# Mutating a minibinder against a Knr4/Smi1-like protein

The target was a Knr4/Smi1-like domain-containing protein from Gammaproteobacteria.

Target sequence: MSMNDIEKAIDIINSKPDEADFDGPKDDALIRAAEKTLGLSFPMTYRYFLEKLGCGDIAGQEFYGLIKSDFFNSSIPDAVWITMQVRKNSDLPDNYIIISSTGDGDYVVLNCTKLGIEAPVELWSPGVSGNQPAFKFLANDFGEFFYKQMQSIG

Starting binder sequence: MEELLKRLERLLKTDPSFRKRFRAFKAFYQRMRGSLSEAELERPLSYLIERAERRAARRRRRRR

This is the structural model for those sequences.
């Protein structure tokens, strides 16, 4: 578990206030409503991110999270909204949550389990050709992924 | 619609974080274009713009 990693990531964010724009804490009721809507349980480090930061961006890197309880009338960076839109219109399995996107049309996803433990972060390429793997490993969990992203900006 | 496009153009010129967010929205739009009506895409675009404008207004109110 990488709770230490996400705490270090938040320290980096706090050291760069001019580059960061996060919505701020989301309450437990909103988080539980999101889990119910998606049909899965958020891993601990992603839940902590929602509780502390909500959603937002730093140095041009955007991290999807929660905005409001009306998930169906929302947009990017609402993770519930984008995940539901993509599930409806693509082959994204129901155990995945979209938590970011790349500039080239791929998505960063959490491969969630029903056990409520930490979940791998993967790169999903929805328009794959031939026998290329659609999912590629990025990190053991959200906490590790988020910290790696924060380290990459300085 | 014309008013919305003017607001979009202003944000693209003035807000670097919005430019990156809009790039992600364009990628989403291209993927979903055959599956969603124009009205279904207009609502999330409107919300993206409105949200960016509210964030910019909050930043202006928070002086040092």
């Amino acid at each position: 578990m990488s709770m230490n990693d996400i705490e270090k990531a938040i320290d980096i964010i706090n050291s760069k206030p001019d580059e960061a724009d996060f919505d701020g804490p989301k309450d437990d009721a909103l988080i539980r409503a999101a889990e119910k809507t998606l049909g899965l349980s958020f891993p601990m480090t992603y839940r902590y991110f929602l509780e502390k930061l909500g959603c937002g961006d730093i140095a041009g890197q955007e991290f999807y999270g929660l905005i409001k309880s009306d998930f169906f009338n929302s947009s990017i960076p609402d993770a519930v909204w984008i995940t539901m839109q993509v599930r409806k219109n693509s082959d994204l399995p129901d155990n995945y949550i979209i938590i970011s996107s790349t500039g080239d049309g791929d998505y960063v996803v959490l491969n969630c389990t029903k056990l409520g433990i930490e979940a791998p972060v993967e790169l999903w390429s929805p328009g794959v050709s031939g026998n290329q793997p659609a999912f590629k490993f990025l990190a053991n969990d959200f906490g590790e992924f988020f910290y790696k992203q924060m380290q990459s900006i300085g | 619609m014309e008013e919305l496009l003017k607001r979009l153009e202003r944000l693209l010129k003035t807000d670097p974080s919005f430019r990156k967010r809009f790039r992600a929205f364009k990628a989403f739009y291209q993927r979903m274009r055959g599956s969603l009506s124009e009205a279904e895409l207009e609502r999330p675009l409107s919300y993206l713009i409105e949200r960016a404008e509210r964030r910019a207004a909050r930043r202006r109110r928070r002086r040092r």

Every structure and every verdict on binding here came from computation, not measurement.

1. The first variant changed the binder's R to D at position 21, P to I at 44 and R to Y at 55. Put simply, it was predicted to stick about as tightly as before, and the starting design was kept. Binder R21, in helix 2, gave up salt bridges to target D57 and E62. In helix 3, I44 still touched target W81, while Y55 replaced salt bridges to target D21 and D57 with packing on D57 and G60. The binder shifted and reached target G103, perhaps offsetting the losses.

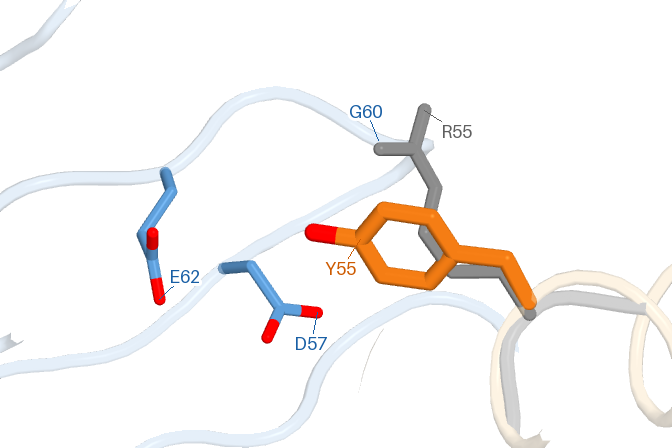
R to Y at position 55 near target D57, G60 and E62, with the old binder laid onto the new pose (old side chain gray, new orange, target blue). The close-ups each come from a single predicted structure, whose polar contacts are dashed; a bond that most other predictions lack is treated as absent in the text.

2. Changing A to P at position 24 and R to Q at 55 had a favorable predicted effect, giving a new best design. Binder A24 had only grazed the target, whereas proline's ring rested on target S101. Binder Q55 lost the arginine's salt bridges but packed on target D21 and hydrogen-bonded to D57, as a neutral amide can. Either mutation could have supplied the gain.

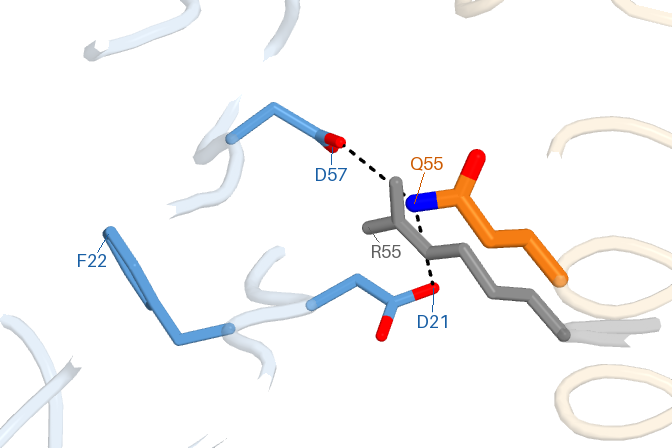
R to Q at position 55, with target D21, F22 and D57.

3. A variant with E to Q at position 40 was built from the best design so far. It was the stronger predicted binder and was carried forward. Neither side chain at this helix 3 position made a steady target contact. Removing a negative charge may have eased long-range repulsion from the acidic target, but the contacts offered no explanation.

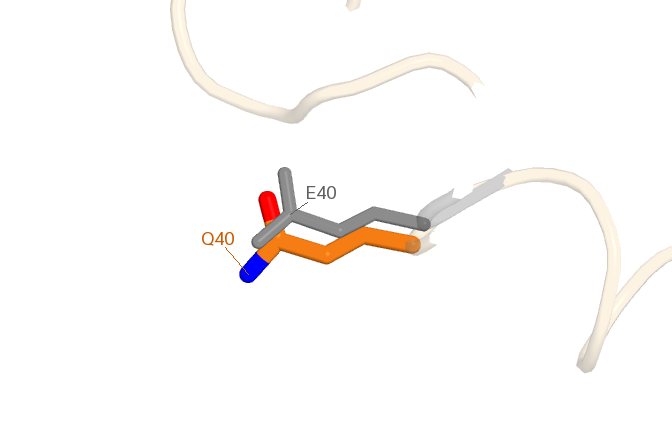
E to Q at position 40, with no target residue close enough to draw.

4. Applied to this binder, R to F at position 58 and R to Q at 59 were predicted to be highly detrimental, and were dropped. Both helix 3 arginines had formed salt bridges with target D21. Binder F58 found no steady partner, Q59 barely reached D21, and nearby Q55 lost its contacts too. This acidic part of the target seemed to favor positive charge.

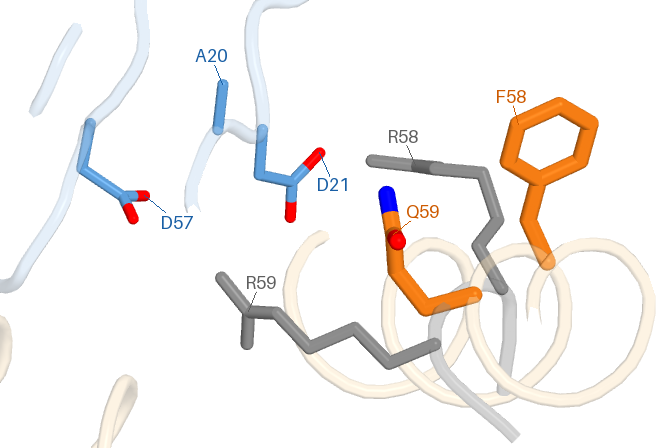
R to F at position 58 and R to Q at 59, with target A20, D21 and D57.

5. Next came L to A at position 12, K to R at 20 and P to N at 44. By the model's reckoning, this variant bound more weakly than the best design so far, and it was discarded. Binder R20 traded packing on target G60 for a hydrogen bond to the A59 backbone. Binder N44 packed on target S75 and W81, and bonded to the I76 backbone where proline had bonded to S75. Position 12, in helix 1, had no steady target contact, though losing leucine might have loosened the binder's fold.

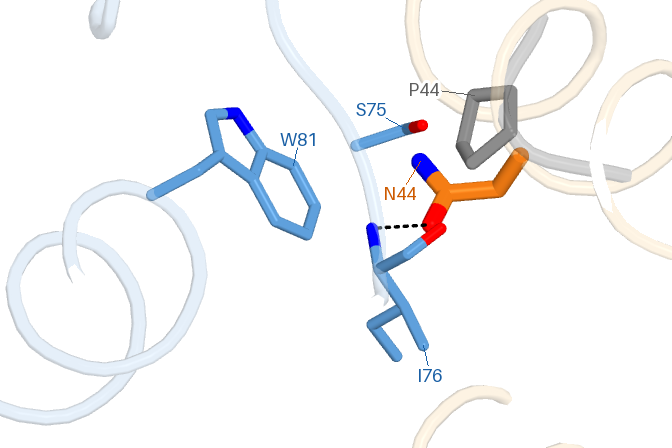
P to N at position 44 near target S75, I76 and W81, with the old binder laid onto the new pose.

6. Put simply, Y to F at position 29 made the modelled binder stick far less tightly, so tyrosine stayed. The mutation removed only a hydroxyl group from helix 2, and neither ring had a steady target contact. The interface did not explain the loss; the hydroxyl may have supported the binder's own structure.

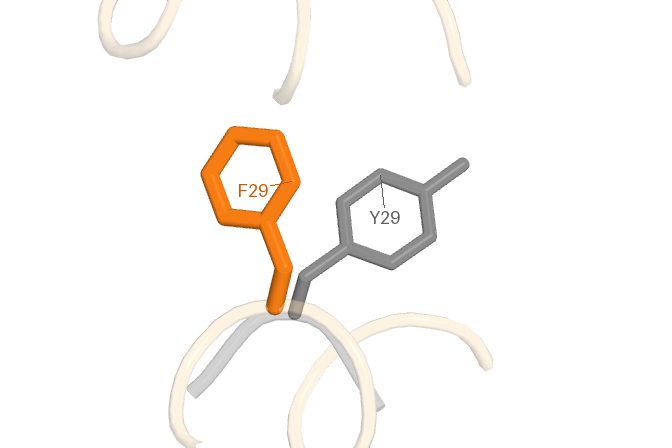
Y to F at position 29, with no target residue close enough to draw.

7. Changing P to L at position 24 and R to E at 51 had a strongly unfavorable predicted effect, and neither was kept. Binder L24 lay against target E62 instead of S101. In helix 3, R51 had formed a salt bridge with target D23 and packed on P77, while E51 held on to neither. Putting an acid near an aspartate was a plausible cost, though the bulkier leucine may have contributed.

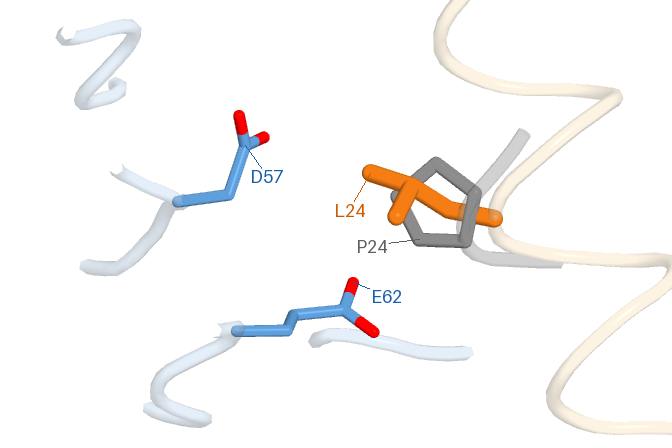
P to L at position 24 near target D57 and E62, with the old binder laid onto the new pose.

8. A variant with R to F at position 31 and R to S at 62 was built from the best design so far. It was much the weaker predicted binder and was set aside. Binder R31, in helix 2, had hydrogen-bonded to the target G105 backbone. Phenylalanine cannot donate that bond, and packed on target V86, Y107 and P126 instead. Binder R62 had only brushed the target, and S62 made no steady contact. The added packing apparently could not make up for the two arginines.

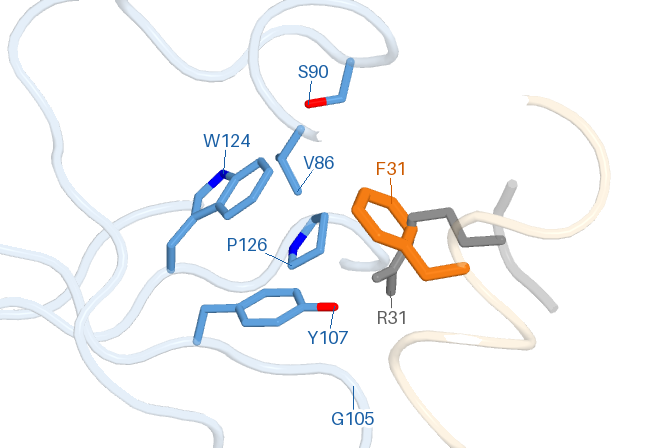
R to F at position 31, with target V86, G105, Y107 and P126.

9. Applied together, S to D at position 17, P to N at 44 and Y to V at 47 were predicted to benefit binding, and this variant became the best design so far. Binder D17, in helix 2, packed on target A59, where serine had barely met the surface. Binder N44 again bonded to the target I76 backbone and packed on S75 and W81. The smaller V47 gave up tyrosine's packing on target N73 and S74. The pose shifted, bringing binder F28 onto target I76 and binder R21 into a backbone hydrogen bond with target G60. N44 had also appeared in variant 5, so the combination probably mattered.

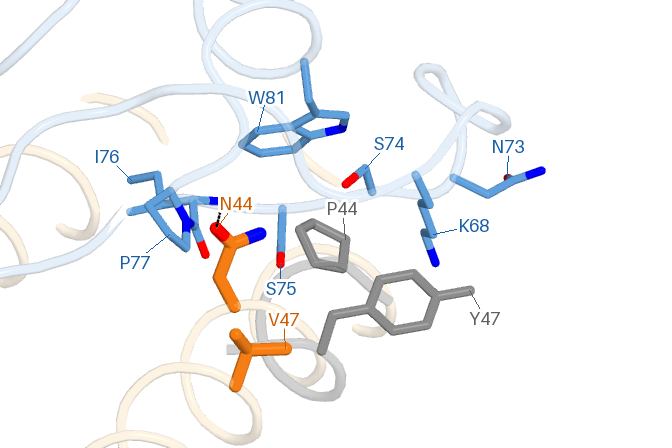
P to N at position 44 and Y to V at 47, with target N73, S74, S75, I76 and W81.

10. By the model's reckoning, D to K at position 17 with R to T at 43 gave a weaker binder, which was not kept. Binder K17 left target A59 for a salt bridge with D21 and a hydrogen bond to the E19 backbone. The shorter T43, in helix 3, still touched target N73 but not S75. Binder R21 and Q55 lost hydrogen bonds to the target backbone, so the new salt bridge may have come at their expense.

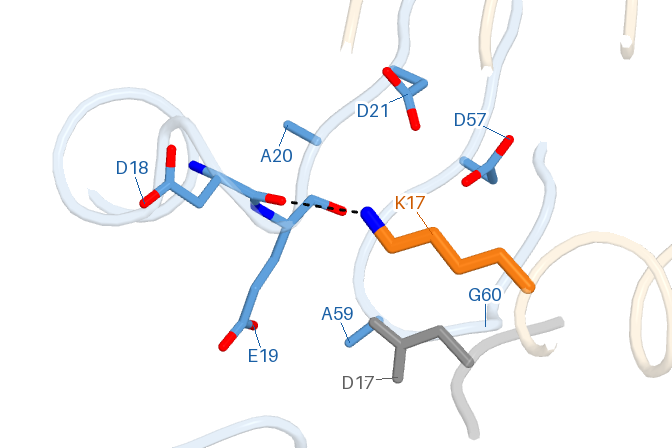
D to K at position 17, with target E19, D21 and A59.

11. Put simply, V to P at position 47 with R to N at 63 was predicted to make the binder stick far less tightly, and the pair was dropped. Both valine and proline only skimmed the target, but proline lacks a backbone NH and could have distorted helix 3. Binder N63 lost the arginine's salt bridge to target D18, and binder R51 lost its own to target D23.

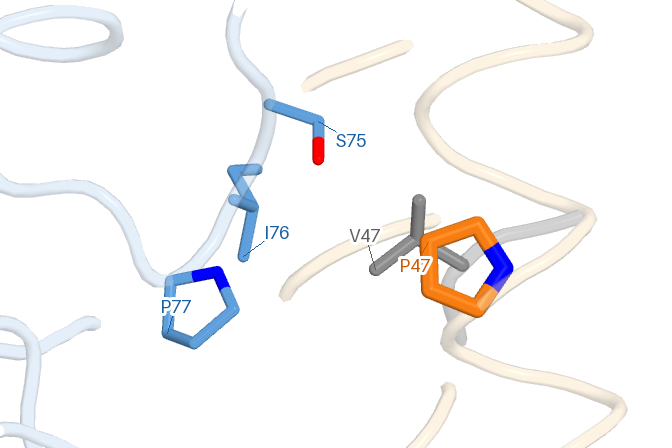
V to P at position 47, with target S75, I76 and P77.

12. Changing R to A at position 10, S to A at 35 and V to Y at 47 had essentially no predicted effect, leaving the best design unchanged. Binder position 10 had no steady target contact, and A35 largely lost serine's packing on target N89. The restored Y47 packed on target I67 and P77, while binder R51 left P77 and engaged target D21. Binder R54 and R63 lost salt bridges, so gains and losses may have cancelled.

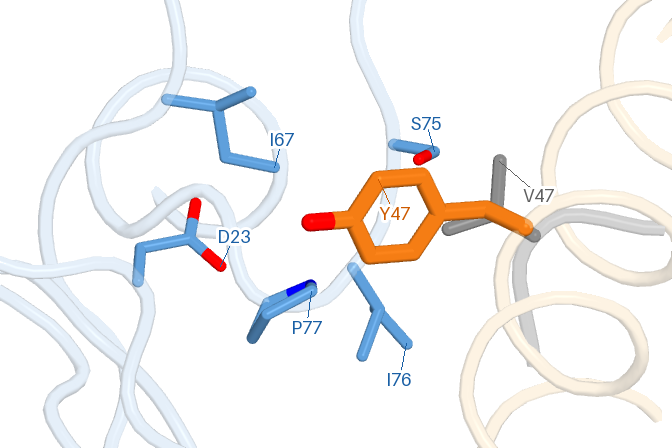
V to Y at position 47, with target D23, I67 and P77.

13. A variant with F to R at position 28, L to Q at 36 and R to V at 58 was built from the best design so far. Its predicted binding was far weaker, and it was discarded. It could not be placed reliably on the target, so only the old contacts were informative. Binder F28, in helix 2, had nestled against target I76, W81, I82 and Y107, a hydrophobic patch likely to suit a charge poorly. Binder L36, in a loop, had packed on target W81 and Q85, and binder R58 had paired with target D21.

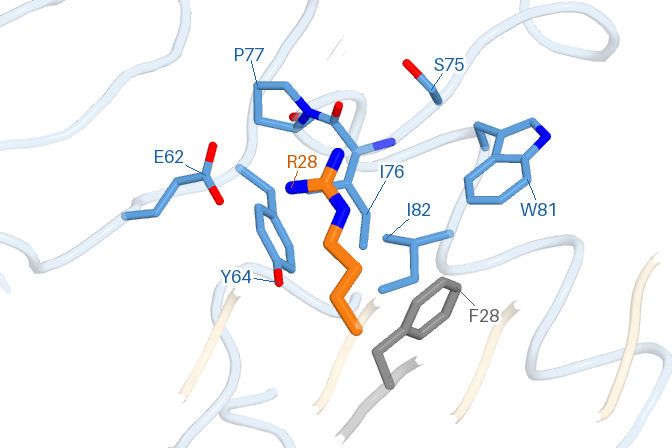
F to R at position 28 near target I76, W81 and I82, with the variant laid onto the earlier design's pose.

14. Applied alone, K to R at position 20 was predicted to be neutral for binding, and lysine stayed. Binder R20 preserved the packing on target G60 and added a hydrogen bond to the A59 backbone. Either long, basic side chain seemed adequate against this loop, which hinted that the loss in variant 5 involved its other mutations.

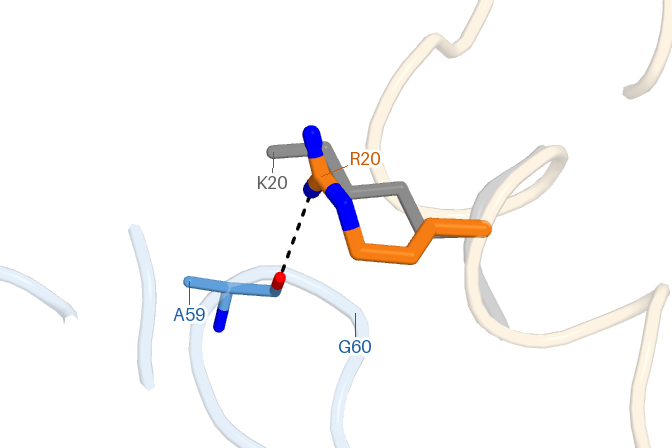
K to R at position 20, with target A59 and G60.

15. The next variant combined K to R at position 20, F to L at 28 and R to E at 43. By the model's reckoning, it bound far more weakly and was dropped. Binder L28 reached only target W81, leaving the rest of the hydrophobic patch. Binder E43 kept target N73 but lost S75, and the pose moved until binder R20 hardly met target G60. Since R20 alone had been neutral, the smaller leucine and the reversed charge were the likelier causes.

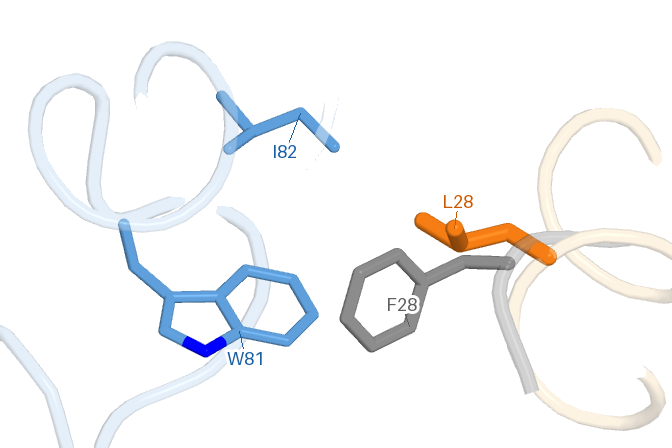
F to L at position 28 near target W81 and I82, with the old binder laid onto the new pose.

16. Put simply, D to I at position 17 with P to Q at 24 was expected to make the binder stick less tightly, so neither was retained. Binder I17 packed on target E19 as well as A59. Binder Q24 hydrogen-bonded to target E62 and S101 but gave up proline's packing on T102 and G103. Binder M32 also left target Q85 and N89, suggesting that the new polar contacts came with a poorer fit along helix 2.

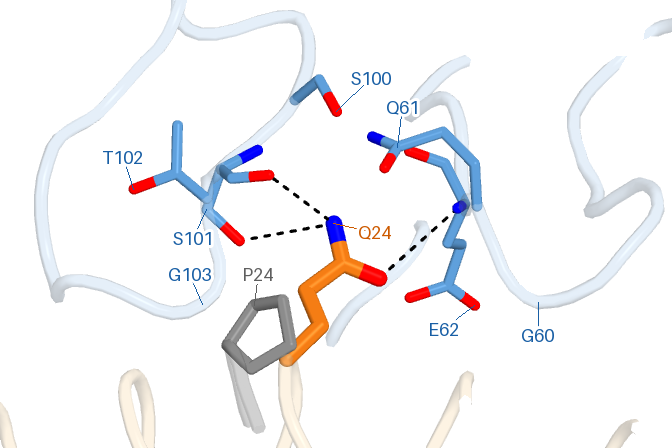
P to Q at position 24, with target E62, S101, T102 and G103.

17. Changing R to Y at position 23, L to F at 36 and R to K at 59 had a strongly unfavorable predicted effect, and the variant was set aside. The mutated binder residues kept the same partners: Y23 brushed target G103, F36 packed on W81 and Q85, and K59 on D18. However, binder N44 lost target I76 and W81, and binder S35 lost target N89. The larger ring at 36 may have crowded the area around W81, though it was not tested alone.

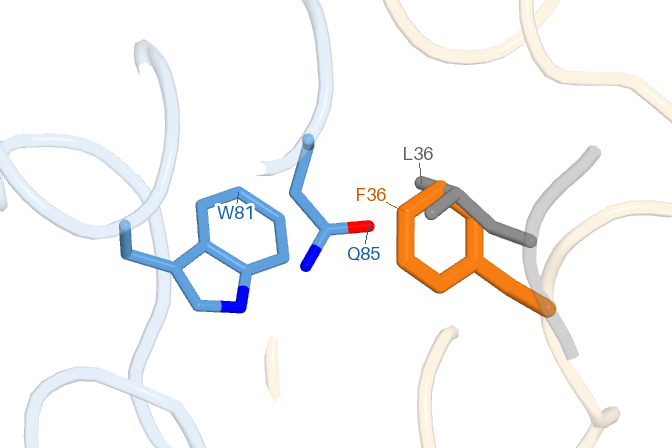
L to F at position 36, with target W81 and Q85.

18. A variant with P to A at position 24 and R to K at 62 was built from the best design so far. It was predicted to be neither stronger nor weaker, and was not adopted. Binder A24 still touched target S101, though not T102 or G103. Binder K62 kept the salt bridge to target D18 while losing arginine's contacts with P17. A compact residue at 24 and a positive charge at 62 appeared sufficient.

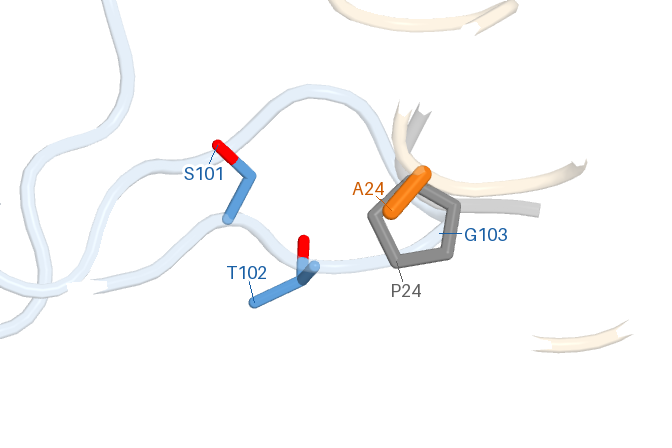
P to A at position 24, with target S101, T102 and G103.

The best design overall was variant 9, with a confidently modelled interface and far better predicted binding than the start. It carried S to D at position 17, A to P at 24, E to Q at 40, P to N at 44, Y to V at 47 and R to Q at 55.

Final binder sequence: MEELLKRLERLLKTDPDFRKRFRPFKAFYQRMRGSLSEAQLERNLSVLIERAERQAARRRRRRR

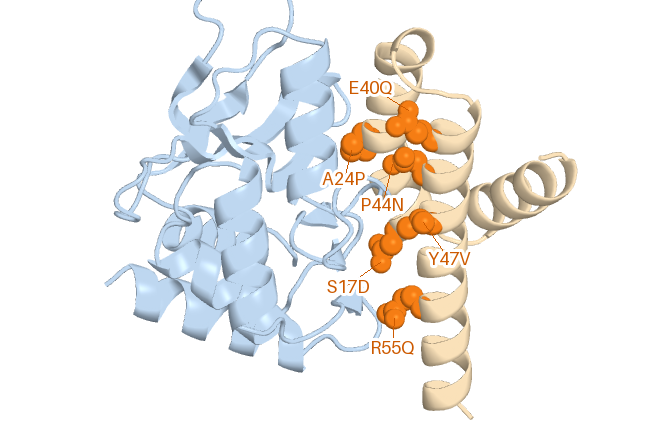
The final complex, with the target pale blue, the binder pale orange and the side chains that differ from the start as orange spheres.

The predictions favored a binder that met this target with a hydrophobic center and a positively charged helix 3, although most mutations came in groups and their separate roles remained inferences. At the center, binder F28 laid an aromatic ring against target I76, W81, I82 and Y107, supported by binder M32 and L36 around target Q85. Binder R31 offered a hydrogen bond to the target G105 backbone, and binder N44 one to the I76 backbone. Binder R51, R54, R58, R59, R62 and R63 faced target D18, D21 and D23, with a neutral glutamine fitting among them at 55.

Elsewhere in the binder, the predictions favored a compact proline or alanine at 24, aspartate at 17, and tyrosine at 29 and glutamine at 40 despite their lack of steady target contact. They tolerated lysine or arginine at 20 and 62, and valine or tyrosine at 47. They disfavored variants that shrank or charged position 28, enlarged 24 or 36, put proline at 47, or removed or reversed the positive charge at 43, 51, 58, 59 or 63.